A phenylalanine on one of the target's helices is where our story begins, because the starting nanobody gathers side chains from all of its binding loops around that one ring. The target is a MafI family immunity protein from Pantoea, possibly just one domain of it.

Here is the target sequence: MDINDEIREFGEGLKDRLEPSLVDFALGYLGFSENVVAFETLCDHIADHDVVISKGEYTQVLKIVNDLGLEIDSRYTYINPEK

And here is the starting nanobody: QVQLVESGGGPVEAGGSLRLSCAASGRISDDYVVAWFRQAPGKEREFLSVLQWDGRVLSIADSVKGRFTMSRDPAKITVYLQMNGLKPEDTAVYYCAAGLLSAFANGDPLEGFDDWGQGTQVTVSS

Here is the predicted structure of the unmutated complex.
Amino acid sequence: MDINDEIREFGEGLKDRLEPSLVDFALGYLGFSENVVAFETLCDHIADHDVVISKGEYTQVLKIVNDLGLEIDSRYTYINPEK
Amino acid sequence: QVQLVESGGGPVEAGGSLRLSCAASGRISDDYVVAWFRQAPGKEREFLSVLQWDGRVLSIADSVKGRFTMSRDPAKITVYLQMNGLKPEDTAVYYCAAGLLSAFANGDPLEGFDDWGQGTQVTVSS
């Protein structure tokens, strides 16, 4: 599964808890090869709207962080459901 | 809905420069992207460059990278395409287009542009 598909799958799964238009806004960046911006925007929306994600979803977050070559920092640890 | 009008096309000698303008009006916001496309006779429409309405360029096609630059003038609600080092193969009708960023969630840049200008002809002589 390519990284854009991983990000899209993660974002689509959030639509029951996060306004679908906010998810699609973030995922829109994938159309222009801005996968880091797309993912960061999704994670910022989770934090900004106090969305609770599952342990499985946090595992997806950590996998995407690794696959994008990003570091685990407060952006991602903040949305850890077990923090 | 966004209305778009291109201008600045015309004949130019190879190696020359042109600046195309796209005047945008209507209900445009930071949720929008504006792009330049071109279509040469007998060819499919080619994506060139896109910016987010806040002024950030998100992408530029490899075929024109280093020669074409996209920008926005917020005071005039105008988007530009500066074209340098023009070649005969750049001869085409150039279009600007606008769409909501959310329309591109599926990753297909052509499917999300709802609003298109009428086009402006650029003809590069050798």

Residues are numbered sequentially along each chain, with no antibody scheme. The structures are models, and the effects on binding are computed estimates that have not been tested in the laboratory.

Our phenylalanine is the target's F32. Around it sit the binder's V33 from CDR1, V50 and L58 from CDR2, and L101, F104, P109 and F113 from CDR3. Nearby on the target are D24, F25, L27, G28 and Y29, with R8 contributed by an earlier part of the chain. Every edit is to the binder, and each step is compared with the best design so far, which we call the baseline.

We begin with V33I+R56Y+S102D, which is predicted to be very harmful. In the baseline, V33 rests against the target's F32, R56 grazes V37, and S102 lies against D24. The variant has no reliable docked arrangement, so its contacts cannot be read. An aspartate facing D24 could be repelled, but the edits arrive together and we cannot single one out.

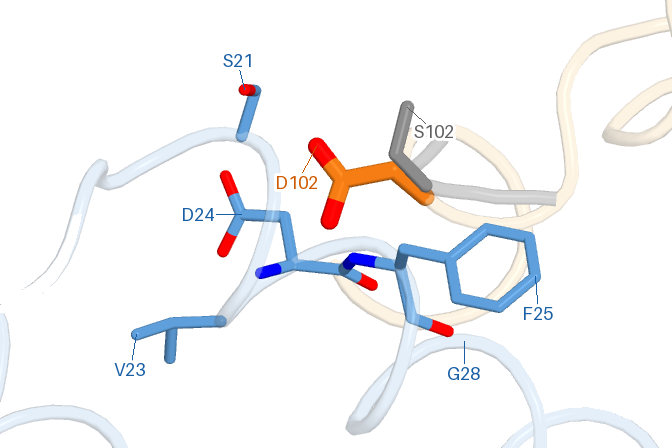
S102D laid onto the baseline pose near target D24 and F25, with the old side chain gray, the new one orange and target residues blue. In every panel, a dashed line is a polar contact in that particular model; the text goes by what most predictions agree on, which may be fewer bonds.

Next, V50S+F104T is expected to reduce affinity sharply. Both original side chains touch the target's F32, and F104 also covers G28. The model cannot place this variant with confidence. Small hydroxyl-bearing residues plausibly offer the ring too little nonpolar surface.

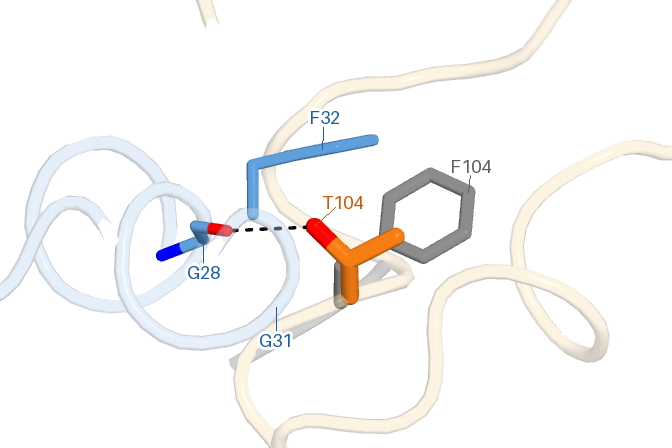
F104T beside target G28, G31 and F32.

V50L+Q52E+S102V is predicted to be strongly deleterious. The binder's Q52 lies against the target's Y29 and hydrogen bonds to it, and glutamate would put a charge there. Leucine adds bulk beside F32, while valine adds a branch beside D24. With no dependable pose, any of these could be responsible.

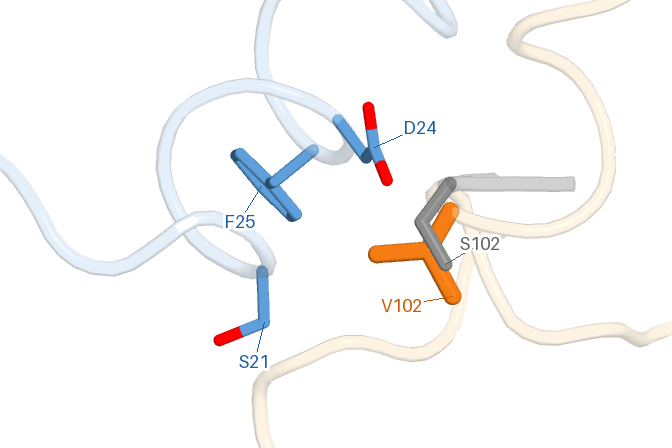
S102V near target S21, D24 and F25.

For R56K+L58V+F113K, we again expect a large loss of affinity, and the docking is uncertain. R56K keeps its charge at the fringe near the target's V37. L58V, however, shortens a side chain that reaches Y29 and F32, and F113K brings a charge to F32, so those seem the likelier culprits.

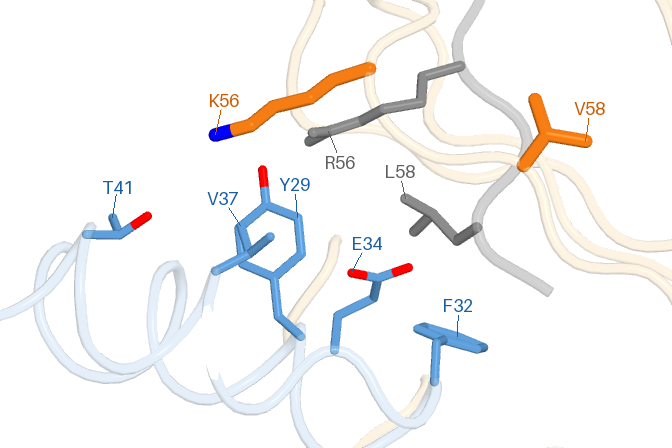
L58V and R56K laid onto the baseline pose, with target Y29, F32, E34 and V37.

Q52K+A105V is predicted to be highly harmful. Lysine replaces the neutral amide that partners the target's Y29. The binder's A105 tucks against L27 while its backbone hydrogen bonds to R8. Valine has the same backbone groups, but its branch might push them out of position, a guess we cannot check without a trustworthy complex.

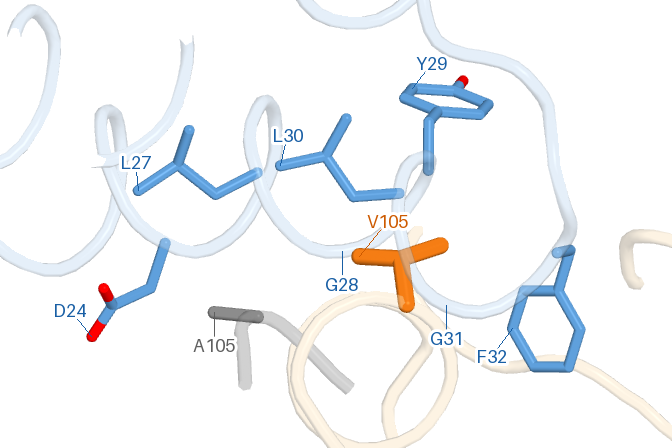
A105V laid onto the baseline pose, near target D24, L27 and G28.

Now take D31S+L101A, which is expected to reduce affinity greatly. The binder's D31 only brushes the target's F25, whereas L101 spans F25, G28, Y29 and F32. Glycine has no side chain, so G28 leaves a hollow among those aromatic rings. Alanine is probably too short to fill it, and no clear binding mode emerges.

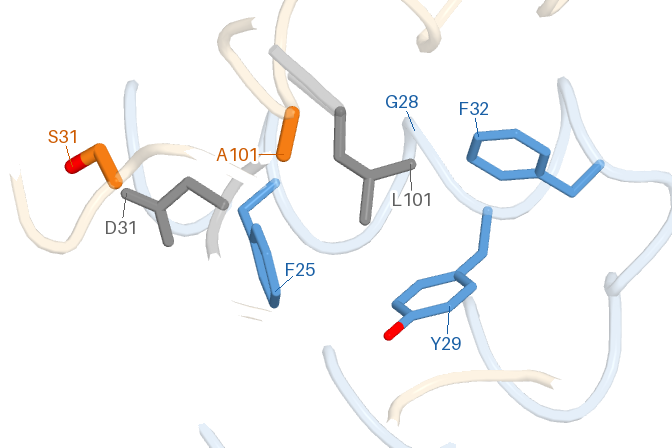
L101A and D31S, with target F25, G28, Y29 and F32.

R56Y+L101E+S102D is predicted to be severely deleterious. We have met the tyrosine near the target's V37 and the aspartate beside D24. Now a glutamate also takes the leucine's place among the rings. Burying a carboxylate is generally costly, especially with other acids nearby, which may be why the variant finds no convincing fit.

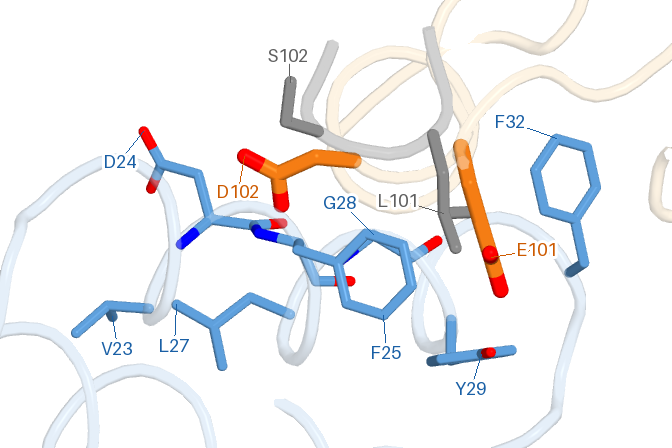
L101E and S102D laid onto the baseline pose, with target D24, F25, Y29 and F32.

With A105Y+N106Q, the predicted effect is very harmful. N106 makes only glancing contact with the target's R8, and glutamine is a modest extension. Tyrosine is far larger than the alanine against L27. As with valine earlier, crowding is a reasonable suspicion, though the pose is too uncertain to show it.

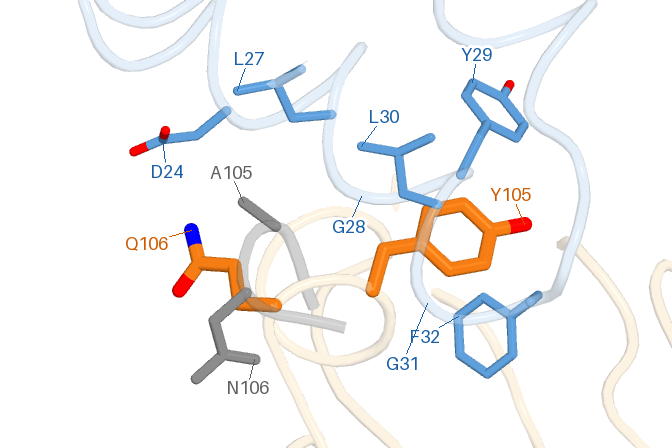
A105Y and N106Q laid onto the baseline pose, near target D24, L27 and G31.

Q52E+L101F+N106S is expected to reduce affinity substantially, and the model settles on no arrangement. Glutamate again faces the target's Y29, and serine shortens the side chain near R8. Phenylalanine keeps position 101 nonpolar, but a rigid, flat ring may not fit over G28 as leucine does.

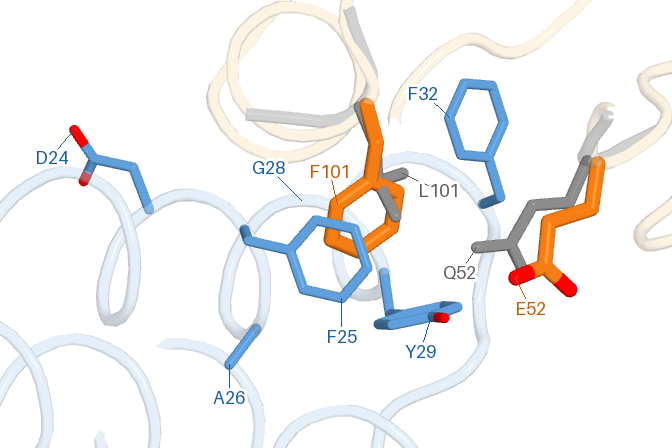
L101F and Q52E laid onto the baseline pose, with target F25, G28, Y29 and F32.

Then comes R56M+S59M+P109D, predicted to be strongly deleterious. The methionines replace residues that skim the target's V37 and F32, respectively. P109 sits directly against F32, and aspartate would trade its nonpolar ring for a charge while freeing the loop's backbone. Either effect might account for the loss of a reliable pose.

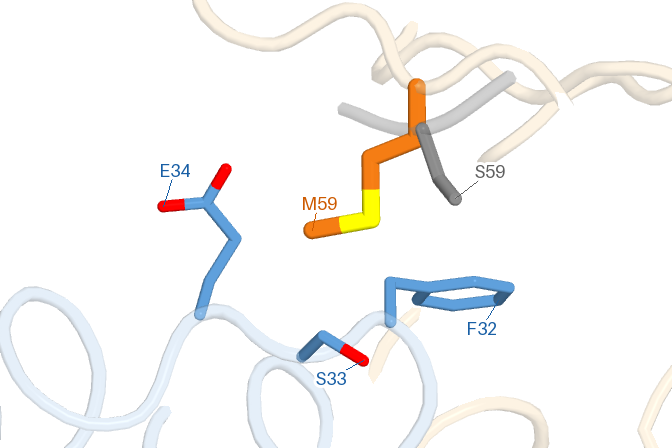
S59M laid onto the baseline pose, beside target F32, S33 and E34.

D31Y+L101F+F104L is predicted to do considerable harm. Tyrosine adds a ring near the target's F25, while the binder's leucine and phenylalanine effectively swap places over G28 and F32. That pair is just as nonpolar as before, yet the docking becomes doubtful. Shape may matter here as much as hydrophobicity.

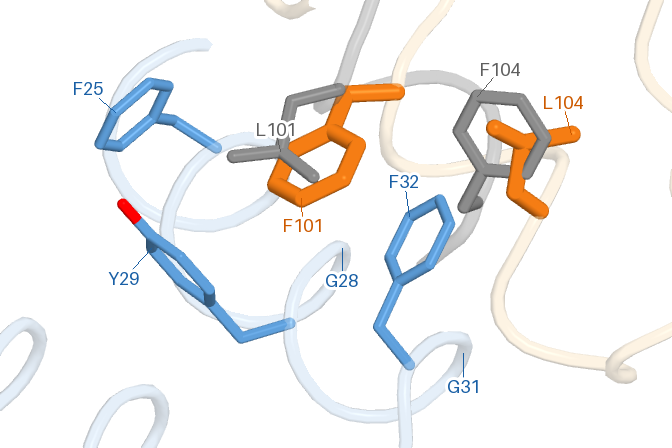
L101F and F104L, with target F25, G28, Y29 and F32.

S59Y+L101W+P109Y is expected to reduce affinity, though less drastically. It puts large aromatic side chains at positions that all border the target's F32, and no secure pose results. They may be too bulky for the space, but the contacts do not tell us why this loss is milder.

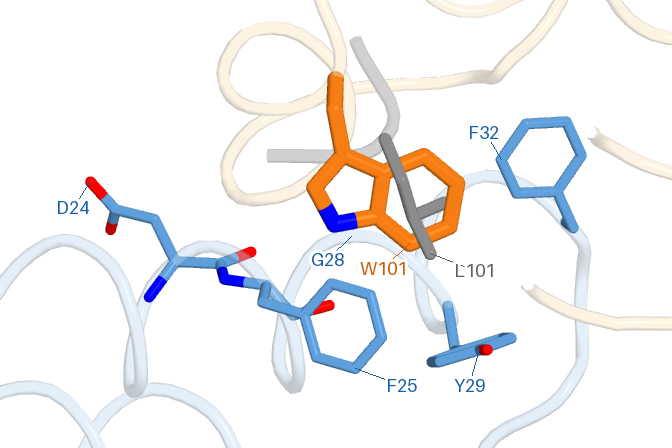
L101W among target F25, G28, Y29 and F32.

S102Y+F104D+G107Y is predicted to be highly deleterious. Tyrosines replace the serine against the target's D24 and the glycine that just reaches R8 and G31. Aspartate removes the binder's ring from G28 and F32, where a short, charged group seems a poor substitute. The variant's own contacts remain unresolved.

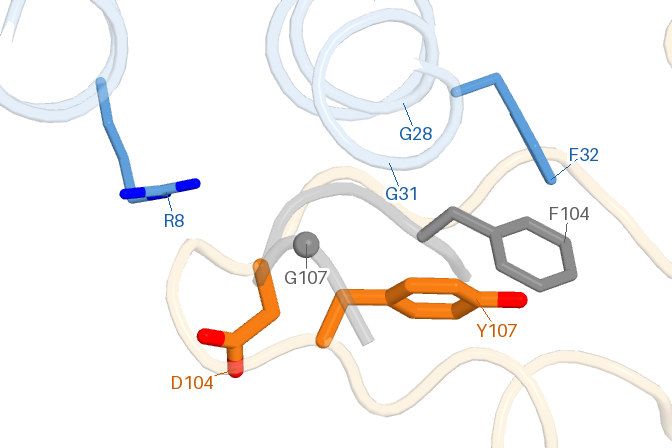
G107Y and F104D laid onto the baseline pose, with target R8, G28, G31 and F32.

From S59F+L101I+F104Q we expect a steep drop in affinity. The edits add a ring at the edge of the target's F32, move the leucine's branch closer to the backbone, and put an amide over G28. The complex cannot be placed reliably. Because isoleucine has company, we cannot say whether it would be tolerated alone.

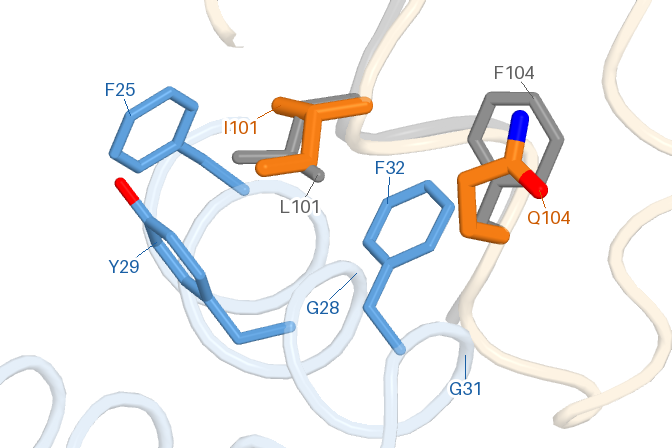
L101I and F104Q, with target F25, G28, Y29 and F32.

L101F+N106D+G107K is predicted to be harmful, and it too lacks a credible pose. Aspartate and lysine introduce opposite charges where the binder lightly touches the target's R8. The loss is smaller than in earlier steps with L101F, so the accompanying edits seem to matter, although no contact shows how.

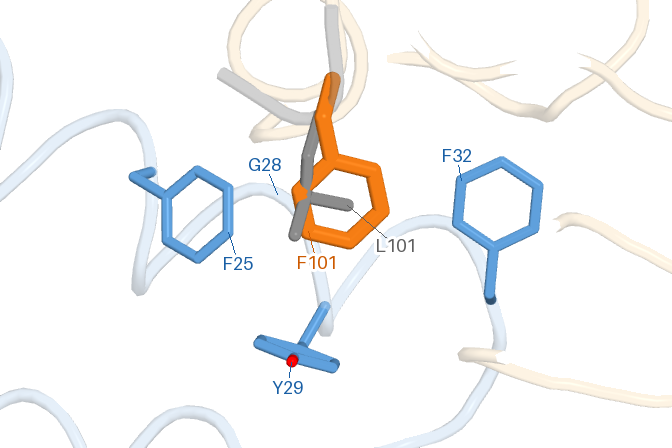
L101F against target F25, G28, Y29 and F32.

S59T+L101F+P109Q is predicted to be very deleterious. Threonine adds a methyl near the target's F32, and glutamine removes the proline resting on it. The binding mode is again undefined. Every variant with phenylalanine at 101 has fallen below the baseline, which suggests a poor fit without isolating it.

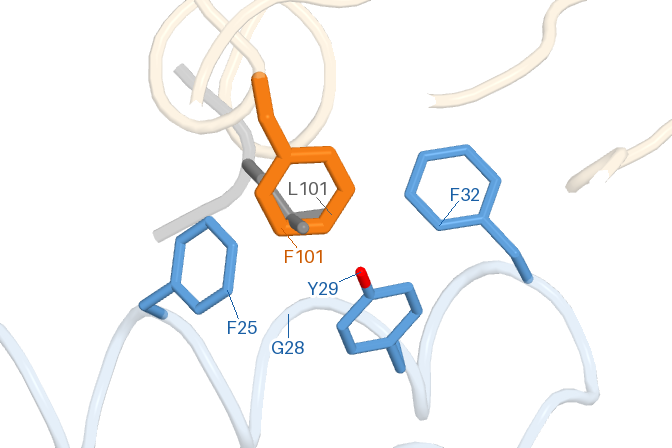
L101F in the patch formed by target F25, G28, Y29 and F32.

S102A+N106S+G107L is predicted to be helpful. Alanine keeps the serine's contact with the target's D24, while S106 and L107 make no lasting contact, so the light touches on R8 and G31 from these positions disappear. Position 102 may prefer something small, since aspartate, valine and tyrosine all appeared in losing variants. The contacts do not really explain the gain, and all three edits enter the baseline together.

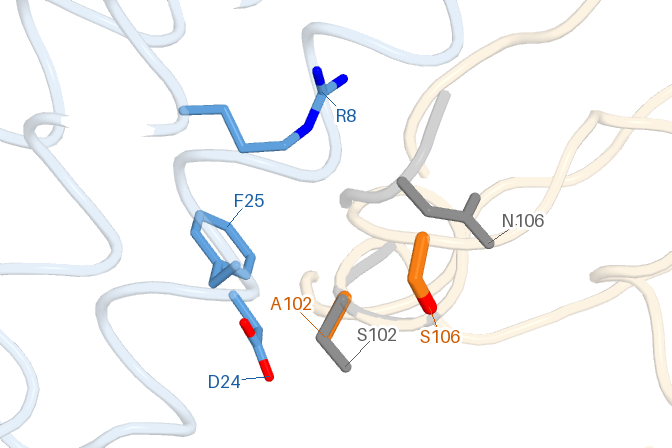
S102A and N106S, with target R8, D24 and F25.

On that new baseline, Q52F+L100R+L110T is expected to enhance affinity. Phenylalanine gives up the glutamine's hydrogen bond to the target's Y29, but it lies against both Y29 and F32. That suggests this spot welcomes nonpolar contact, consistent with the poor showing of variants carrying glutamate or lysine. Positions 100 and 110 have no persistent target contact before or after.

Elsewhere, the binder's D31 settles against the target's F25, L58 reaches E34, and S59 hydrogen bonds to the backbone of F32. Q52F is the tempting explanation, but its companions could be reshaping CDR3. We carry all three forward.

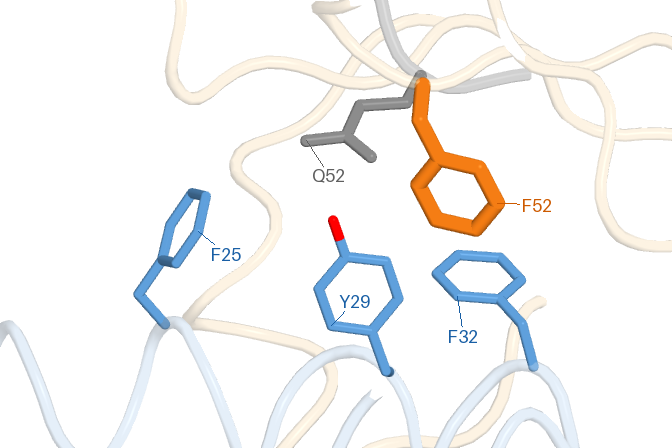
Q52F beside target F25, Y29 and F32.

F113M+D114A is predicted to be beneficial. Methionine keeps the phenylalanine's contact with the target's F32, and its flexible, uncharged chain may fit the crowded surroundings more easily. Lysine, flexible but charged, was part of a large loss. Position 114 makes no steady contact as either aspartate or alanine. The contacts leave the gain unexplained, and both edits are kept.

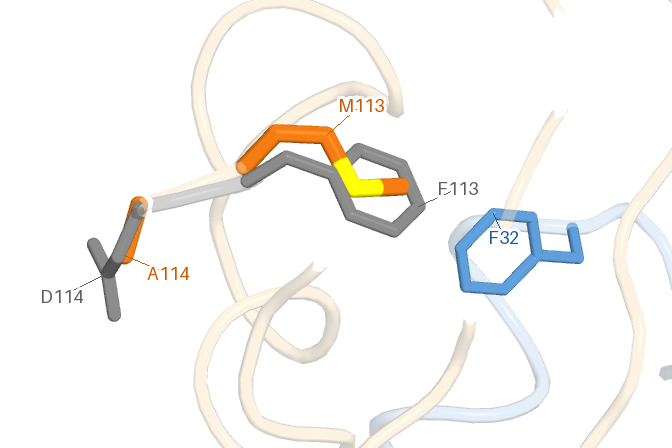
F113M and D114A, with target F32.

That gives us the best design overall, Q52F+L100R+S102A+N106S+G107L+L110T+F113M+D114A. It is predicted to bind far better than the starting nanobody, with moderate confidence in the modeled interface.

Its sequence is: QVQLVESGGGPVEAGGSLRLSCAASGRISDDYVVAWFRQAPGKEREFLSVLFWDGRVLSIADSVKGRFTMSRDPAKITVYLQMNGLKPEDTAVYYCAAGRLAAFASLDPTEGMADWGQGTQVTVSS

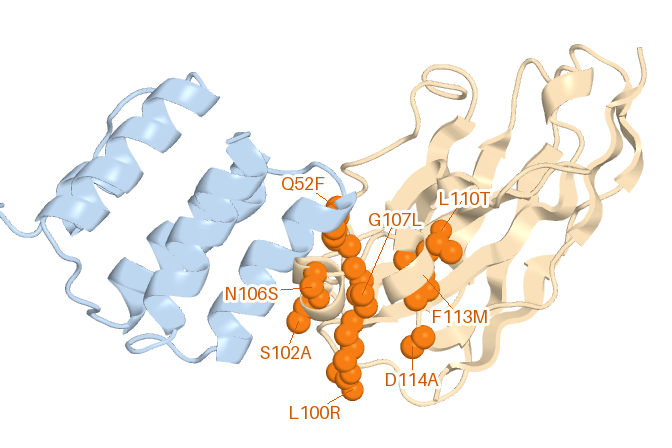
The whole final complex, with the target pale blue, the binder pale orange, and side chains that differ from the start as orange spheres.

So what does this target want? The predictions favor a nonpolar enclosure for its F32, built from the binder's V33, framework F47, V50, F52, L101, F104, P109 and M113. They favor leucine at 101, lying over the target's G28 between F25, Y29 and F32, and phenylalanine at 104. Every replacement at those two positions came with a predicted loss, though always alongside other edits. An aromatic ring appears to suit 52, and methionine suits 113.

Around that core, the models favor small residues at binder positions 102 and 105, against the target's D24 and L27. Hydrogen bonds run from the backbone of the binder's A105 to R8, from the backbone of F104 to that of G31, from S59 to the backbone of F32, and from W53 to Y29. At the rim, the binder's D31 and W53 meet F25, and L58 meets E34.

The predictions argue against charges in the aromatic patch, an acid facing the target's D24, extra bulk at binder positions 102 and 105, and polar substitutes for the residues surrounding F32. They favor keeping the leucine at 101 and the phenylalanine at 104 in place, and refining the fit around them.